# Fitting a minibinder to an LEA-2 protein

A tryptophan, with its broad ring and hydrogen-bonding nitrogen, sits in a loop of our target, a late embryogenesis abundant LEA-2 subgroup domain-containing protein from Rosoideae. What should a binder place around it?

Target sequence: MTVFGLTVMKVKTPKAKWGEINVQSLTSVPATPSFDTKFTTQIRIKNTNWGPFKFDAGTATFQYQGAAIGQVAIPKSKAGMRSTKKIDVEVSLNTNALTSSTSLGSDLSSGVLTVTSQVQLKGKVELMLIMKKNKNASMDCTVAFDLSAKNVKSLECK

Starting binder, a helical design of 88 residues: DIYETIIMMVKYVFEFMDEILDENPGNEELEEEIKRLWREFMKEVKEIAEEAKKNGNEEEEEELLRKLFEIFKKMMSKLEEVKKRAKQ

Predicted structure:
């Protein structure tokens, strides 16, 4: 009993990903340079545990080459056992705060702009009503925007 | 301790349910049936845990342990039957 009593019950880490991204508007001006987009998507939190994952409100961030270009609030919520929680969000990104990016103009001229995104949702997986384990659902995604088509070329999350 | 026994039984059930689902990926009917069995199992286990809180009496704890073992055997039997059907 002591060996199994000392073994931590295996609680799986919930996973987060962006769902389908639907571009509402996109403006790209290579000469300025400037990039501005508004889109809708879902954050999808997959929980494969046999109890709920309850998480605090958090913030998903977006960057161009590490520089912040936007963020979106994720409300406090929960993903039930063996389910995926989907939360609709609207995201606005712009490069207004990028004062001296030497690569932005050439990237915009190339027709594709690559953006990275992350979130860390802090919460607890509750098992058996008496066992609670702290877990972070994290997301690290790369979005490639097709600037001429004004849509998403690719979305890859790890 | 009855709580330690509950934890070990529930861990065993978790692992068995995960094995069934890993061997049958994408089977939504199977997953929903196993989720239903899990909810029923946990309801019964929770009743045992609540009863154990009311008393520290060794005779009552022994009876609760017998009931817990029967609940566990019933759940494992149901899961084994579900596993067999999924392979057909």
């Amino acid at each position: 009993m002591t060996v199994f009593g000392l073994t931590v019950m295996k609680v799986k880490t919930p996973k987060a990903k962006w769902g389908e991204i639907n571009v509402q508007s996109l403006t790209s001006v290579p000469a300025t340079p400037s990039f501005d987009t508004k889109f809708t998507t879902q954050i999808r939190i997959k929980n494969t545990n046999w109890g709920p994952f309850k998480f605090d409100a958090g913030t998903a961030t977006f960057q161009y080459q590490g520089a912040a270009i936007g963020q979106v609030a994720i409300p406090k919520s929960k993903a039930g056992m063996r389910s995926t929680k989907k939360i609709d969000v609207e995201v606005s990104l712009n490069t207004n705060a990028l004062t001296s990016s030497t690569s932005l103009g050439s990237d915009l001229s190339s027709g594709v702009l690559t953006v990275t995104s992350q979130v860390q949702l802090k919460g607890k997986v509750e098992l058996m009503l008496i066992m609670k384990k702290n877990k972070n659902a994290s997301m690290d995604c790369t979005v490639a925007f097709d600037l001429s088509a004004k849509n998403v070329k690719s979305l890859e999350c790890k | 301790d009855i709580y330690e026994t509950i934890i070990m039984m529930v861990k065993y059930v978790f692992e068995f349910m995960d094995e069934i689902l890993d061997e049958n990926p994408g089977n939504e009917e199977l997953e929903e049936e196993i989720k239903r069995l899990w909810r029923e199992f946990m309801k019964e286990v929770k009743e045992i845990a609540e009863e154990a809180k009311k008393n520290g009496n060794e005779e009552e704890e022994e009876e609760l342990l017998r009931k817990l073992f029967e609940i566990f055997k019933k759940m494992m039997s149901k899961l084994e039957e579900v596993k067999k059907r999924a392979k057909q």

All structures and binding effects here are predicted by computation, and none is measured. Each trial alters the binder and is compared with the working design, the best one so far.

## Trial 1: Position 38

What happens with phenylalanine in place of Trp38, in helix 2?

Result: The change is predicted to boost binding greatly, and it enters the working design. Both rings lie against target Trp50 and Met81, but phenylalanine cannot keep the hydrogen bond to Trp50's backbone. Elsewhere, binder Ile7 reaches target Ile130, while binder Asp18 loses its salt bridge to target Arg82. The smaller ring may simply fit better.

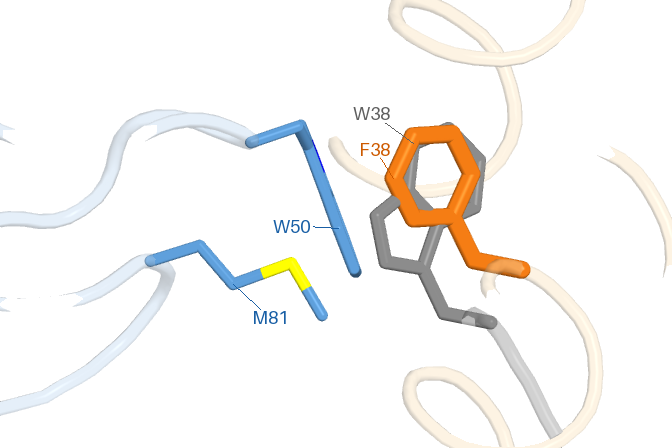
Phenylalanine replaces Trp38 beside target Trp50 and Met81, with the old side chain gray, the new one orange and target residues blue. These views use one predicted model apiece and draw its polar contacts as dashes; the text counts only contacts that most of the models share.

## Trial 2: Positions 38 and 39

What about tryptophan in place of Phe38, with isoleucine in place of Arg39?

Result: The pair is predicted to diminish binding sharply and is dropped. Tryptophan recovers its hydrogen bond to target Trp50's backbone, and isoleucine touches target Met81 as arginine does. Undoing trial 1 probably explains much of the loss, leaving isoleucine's share unclear.

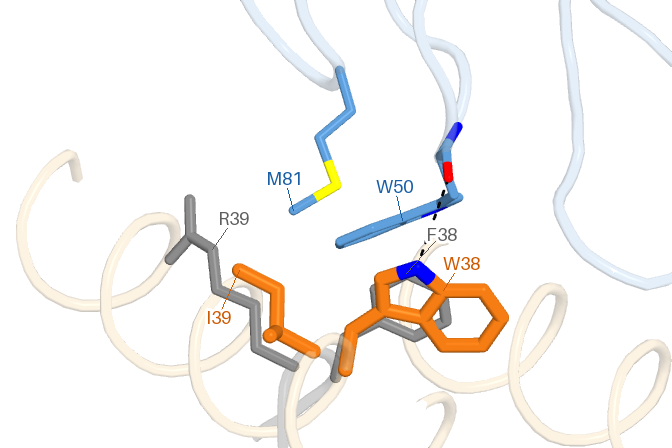
Tryptophan replaces Phe38 and isoleucine replaces Arg39 near target Trp50 and Met81.

## Trial 3: Positions 5 and 35

How does the binder fare with phenylalanine in place of Thr5 and leucine in place of Lys35?

Result: Predicted binding diminishes greatly, so neither stays. Position 5, in helix 1, has no lasting target contact either way. In helix 2, leucine keeps lysine's contacts with target Met81 and Arg82 and adds Trp50, but cannot hydrogen-bond to Arg82's backbone. The binder also shifts on the target. The lost bond may matter, though neither change is tested alone.

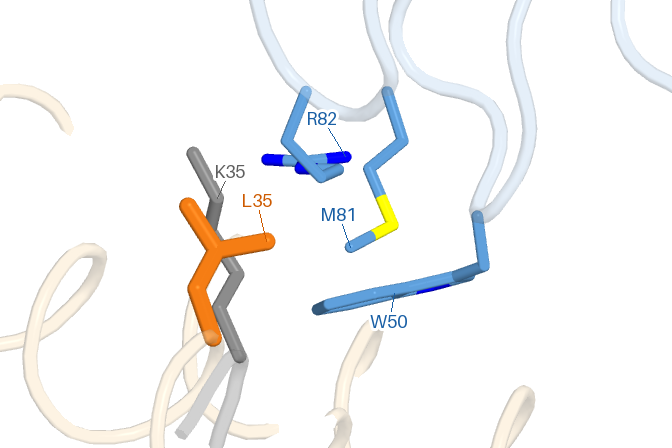
Leucine replaces Lys35 near target Trp50, Met81 and Arg82.

## Trial 4: Position 31

What does aspartate in place of Glu31, in helix 2, do?

Result: It is predicted to diminish binding, and glutamate stays. Both acids form a salt bridge with target Arg82, but only the longer glutamate also rests against it. Reach seems to matter alongside charge.

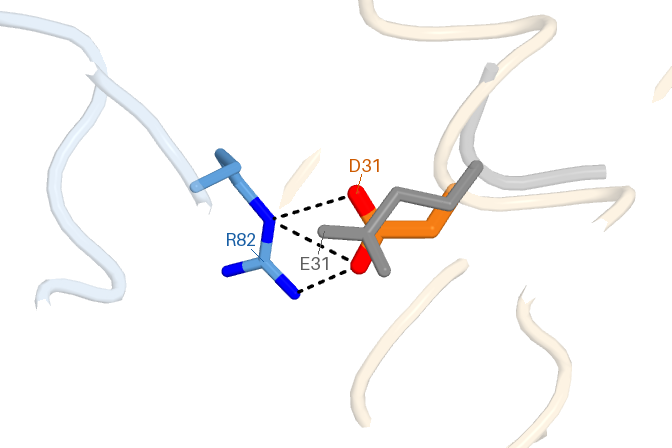
Aspartate replaces Glu31 beside target Arg82.

## Trial 5: Positions 10 and 40

What follows from isoleucine in place of Val10 and glycine in place of Glu40?

Result: Together they are predicted to boost binding, and both are kept. In helix 1, the larger isoleucine extends valine's contact with target Ile130 to Leu129. Binder Phe14 also gains Ile130, while binder Ile7 loses it. Position 40, in helix 2, stays clear of the target. Fuller hydrophobic packing is plausible, but the credit cannot be divided.

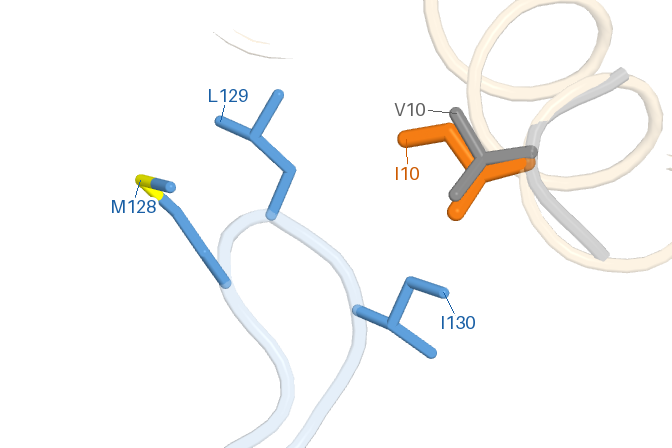
Isoleucine replaces Val10 near target Met128, Leu129 and Ile130.

## Trial 6: Position 34

And tryptophan in place of Ile34, in helix 2?

Result: This change is predicted to diminish binding and is discarded. Isoleucine nestles against target Trp50, whereas tryptophan only grazes it. The bulky ring probably cannot settle into the same space.

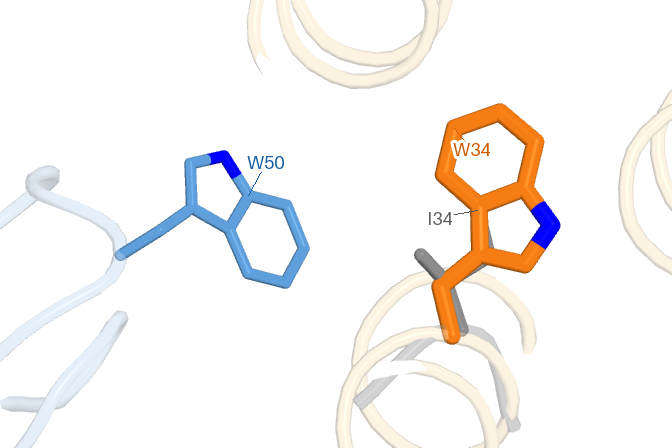
Tryptophan replaces Ile34 near target Trp50.

## Trial 7: Position 14

How does isoleucine in place of Phe14, in helix 1, compare?

Result: Predicted binding is about the same, so phenylalanine remains. Its ring spans target Met9, Trp50, Leu127 and Ile130. Isoleucine keeps only Met9 and Trp50, while binder Lys35 gains contact with Trp50. The ring's extra reach appears dispensable.

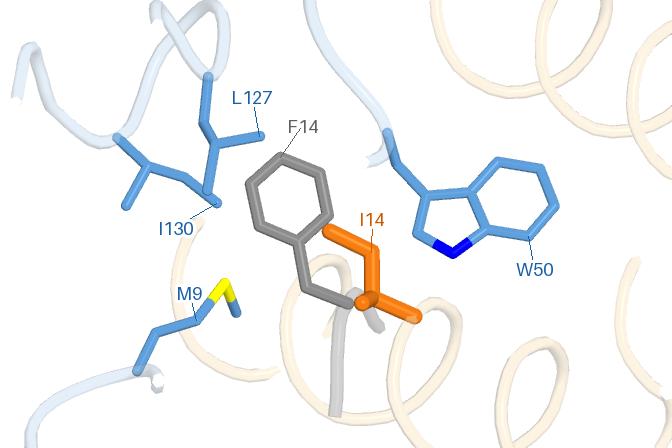
Isoleucine replaces Phe14 among target Met9, Trp50, Leu127 and Ile130.

## Trial 8: Position 15

What comes of methionine in place of Glu15, in helix 1?

Result: The prediction hardly moves, and the change is not kept. Neither side chain holds a contact with the target, which may explain the indifference. Binder Tyr12 newly touches target Met1, without evident benefit.

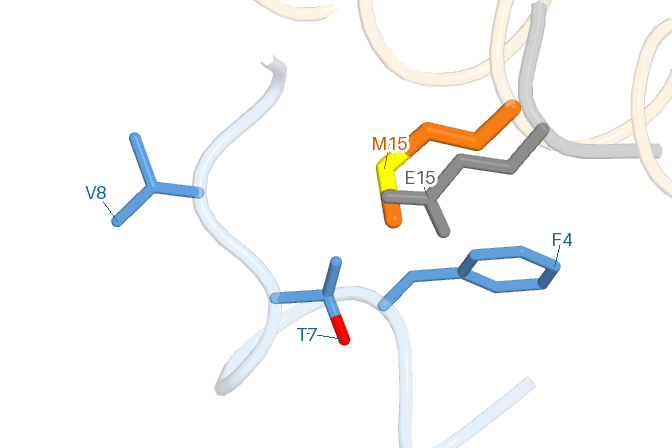
Methionine replaces Glu15, with target Phe4, Thr7 and Val8 drawn.

## Trial 9: Positions 14 and 21

What if helix 1 takes leucine in place of Phe14 and asparagine in place of Leu21?

Result: The combination is predicted to diminish binding and is set aside. Leucine at 14 retains target Met9 and Trp50 but gives up Leu127 and Ile130. At 21, polar asparagine leaves Trp50 for target Arg82. This trial alone cannot separate the effects.

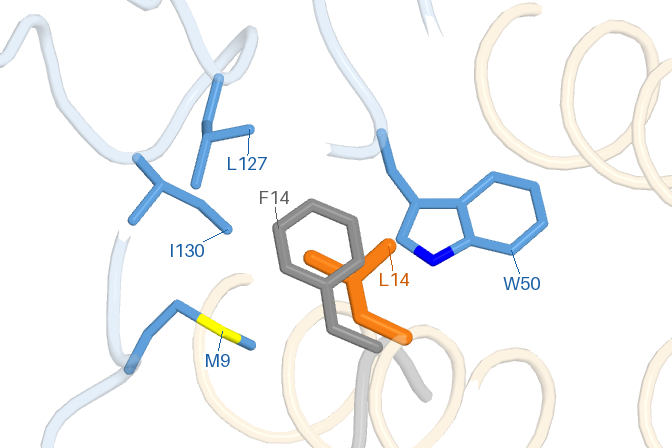
Leucine replaces Phe14 near target Met9, Trp50, Leu127 and Ile130.

## Trial 10: Position 14

What does leucine in place of Phe14 do by itself?

Result: Binding is predicted to hold about level, and phenylalanine stays. Leucine again touches just target Met9 and Trp50. That points to asparagine at 21 as the likely cost in trial 9, perhaps because it withdraws a hydrophobic partner from Trp50.

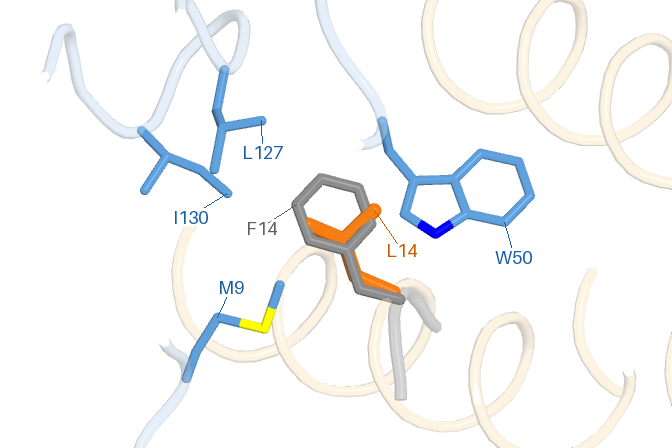
Leucine replaces Phe14 beside target Met9, Trp50, Leu127 and Ile130.

## Trial 11: Position 72

What about tyrosine in place of Phe72, in helix 3?

Result: The added hydroxyl is predicted to boost binding, and tyrosine joins the working design. Neither ring has a stable target contact. Yet binder Glu4, Ile7 and Met8 now meet target Phe4, Gly5 and Val8 respectively, while binder Lys11 lets go of target Ile130. The effect may be indirect, through the seating of helix 1 against the target's helix.

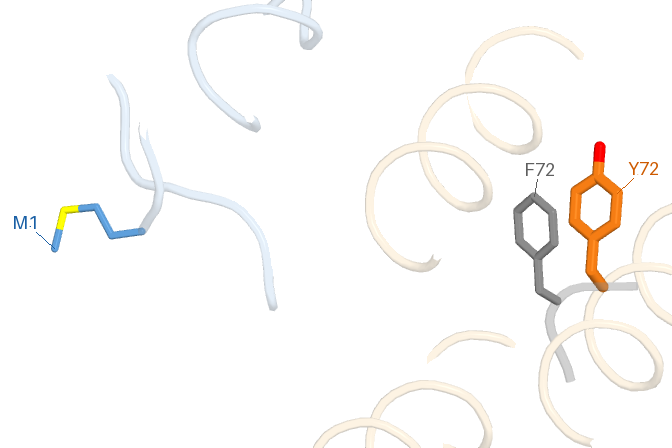
Tyrosine replaces Phe72, with target Met1 drawn.

## Trial 12: Position 11

What happens with glutamate in place of Lys11, in helix 1?

Result: The charge reversal is predicted to diminish binding, so lysine stays. Lysine lies along target Val8 and Met9, but glutamate reaches only Met9. The helix 1 contacts gained in trial 11 also vanish. A shorter, acidic side chain may cover this hydrophobic surface poorly.

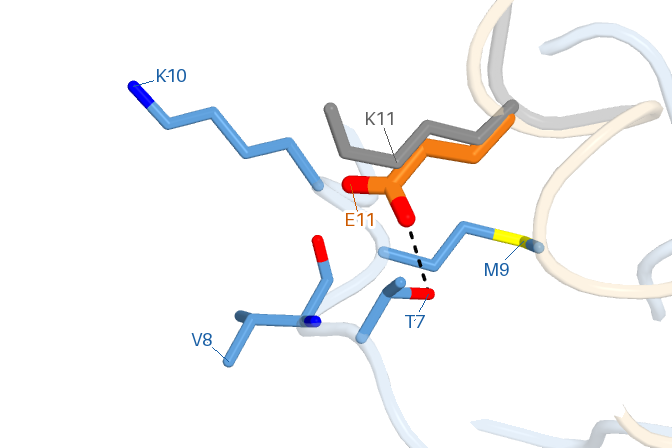
Glutamate replaces Lys11 near target Thr7, Val8, Met9 and Lys10.

## Trial 13: Position 46

How does phenylalanine in place of Lys46, in helix 2, fare?

Result: Predicted binding diminishes, and the change is dropped. Lysine leans on target Leu129, whereas phenylalanine finds no regular partner, and binder Met42 loses Leu129 too. Lysine's flexible hydrocarbon stem may reach where a rigid ring cannot.

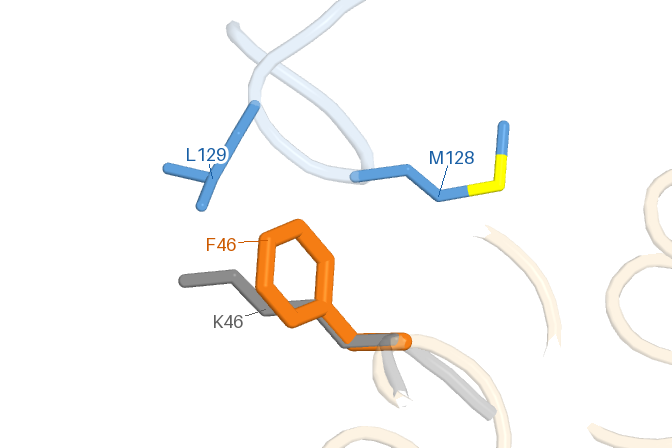
Phenylalanine replaces Lys46 near target Met128 and Leu129.

## Trial 14: Positions 7 and 10

What if helix 1 carries valine in place of Ile7 and threonine in place of Ile10?

Result: These changes are predicted to diminish binding, and both isoleucines remain. Position 7 keeps target Met9 but trades Phe4 and Gly5 for Met1. Position 10 moves from target Ile130 to Met128, and binder Glu4 loses target Phe4. Smaller side chains may fill this hydrophobic stretch less well, though either change could be responsible.

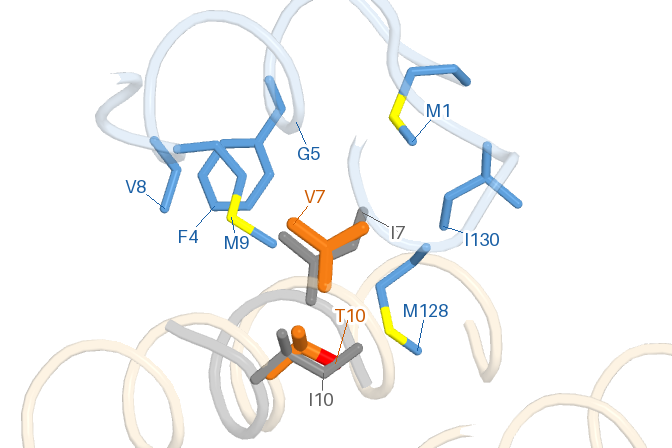
Valine replaces Ile7 and threonine replaces Ile10 near target Phe4, Gly5, Met9, Met128 and Ile130.

## Trial 15: Position 4

What does tyrosine in place of Glu4, in helix 1, bring?

Result: Predicted binding is essentially unchanged, so glutamate stays. Both side chains touch target Phe4. Binder Ile7 loses target Gly5, and binder Asp18 loses a salt bridge to target Arg82 that comes and goes between models. Pairing aromatic rings offers no evident net gain.

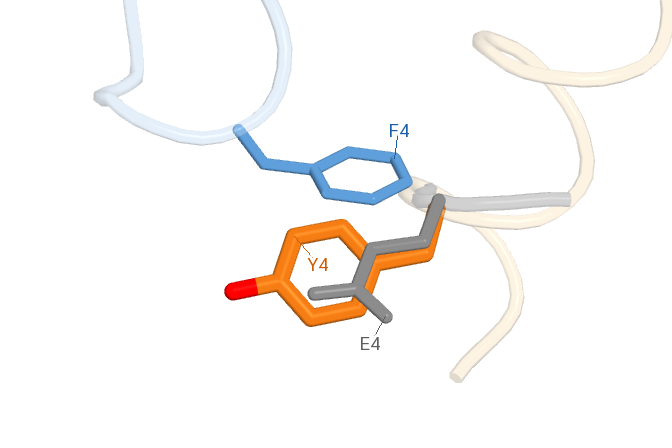
Tyrosine replaces Glu4 beside target Phe4.

## Trial 16: Position 11

And tyrosine in place of Lys11?

Result: Binding is predicted to stay much the same, and lysine is retained. Tyrosine covers target Val8 and Met9 just as lysine does. Binder Glu4 moves from target Phe4 to Thr2, binder Met8 loses target Val8, and binder Asp18 loses its bridge to target Arg82. Set beside trial 12, this suggests that position 11 needs coverage more than positive charge.

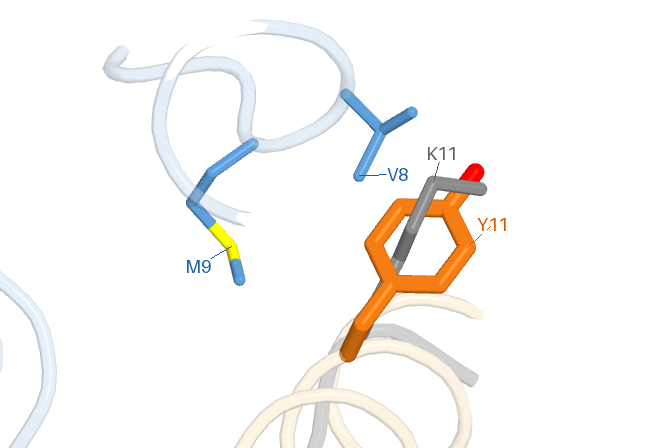
Tyrosine replaces Lys11 beside target Val8 and Met9.

## Trial 17: Position 1

What follows from serine in place of Asp1, just before helix 1?

Result: The change is predicted to boost binding and is carried forward. It removes a negative charge, but neither residue makes a persistent target contact, so the contacts do not explain the gain.

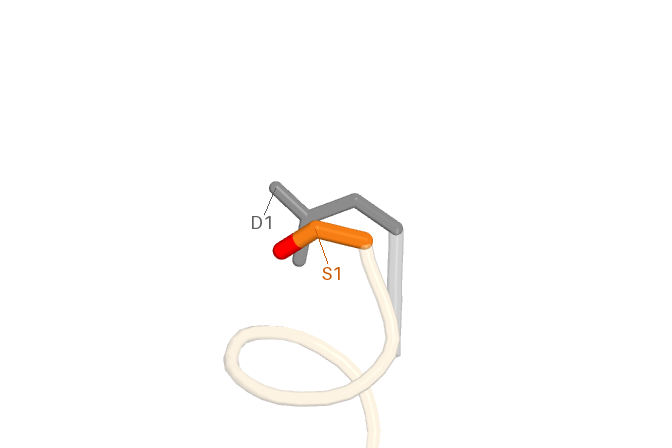
Serine replaces Asp1, with no target residue close enough to draw.

## Trial 18: Position 4

How does valine in place of Glu4 compare?

Result: It leaves predicted binding about level, and glutamate remains. Valine keeps the contact with target Phe4, while binder Met8 loses target Val8. Acidic, aromatic and small hydrophobic side chains all seem acceptable here.

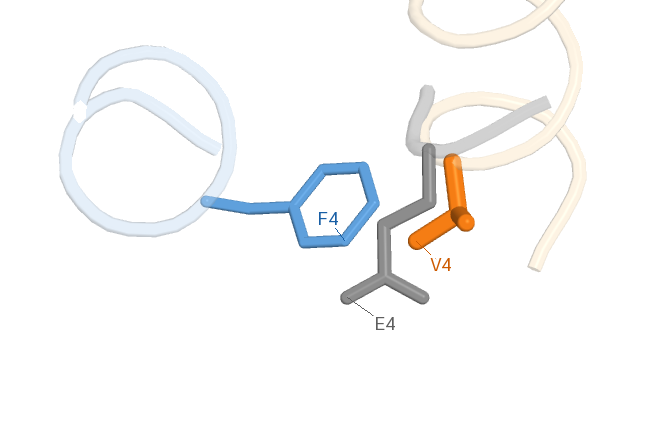
Valine replaces Glu4 beside target Phe4.

## What the target wants

The best design comes from trial 17 and carries Ser1, Ile10, Phe38, Gly40 and Tyr72. It is predicted to bind far better than the start, with a confidently modelled interface.

Final binder: SIYETIIMMIKYVFEFMDEILDENPGNEELEEEIKRLFRGFMKEVKEIAEEAKKNGNEEEEEELLRKLFEIYKKMMSKLEEVKKRAKQ

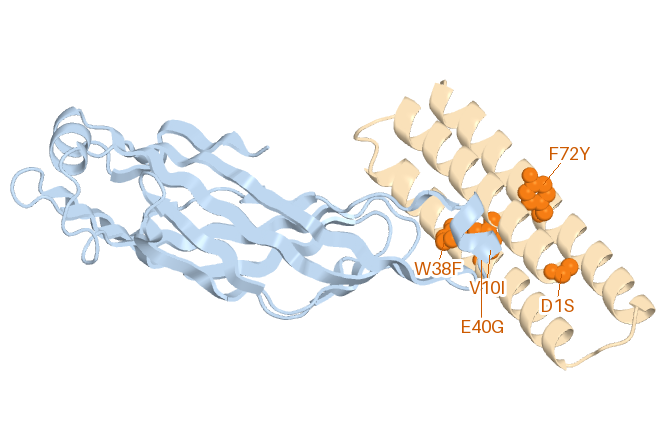
The final complex shows the target in pale blue, the binder in pale orange and the side chains that differ from the start as orange spheres.

The predictions favor a snug hydrophobic surround for target Trp50, built from binder Phe14, Met17, Leu21, Ile34 and Phe38, with binder Asp18 adding a hydrogen bond and a salt bridge to target Lys12. Position 14 also accepts leucine or isoleucine. Around target Met81 and Arg82, they favor glutamate at 31 and probably lysine at 35.

Binder Ile7, Met8, Ile10 and a long side chain at 11 cover the target's helix, Met9 and Ile130, while binder Met42, Val45, Lys46 and Ala49 gather around target Leu129. Position 4 is permissive, and Ser1 and Tyr72 are favored without direct contact.

The predictions argue against tryptophan at 34 or 38, aspartate at 31, glutamate at 11, phenylalanine at 46, shrinking 7 and 10 together, and probably asparagine at 21.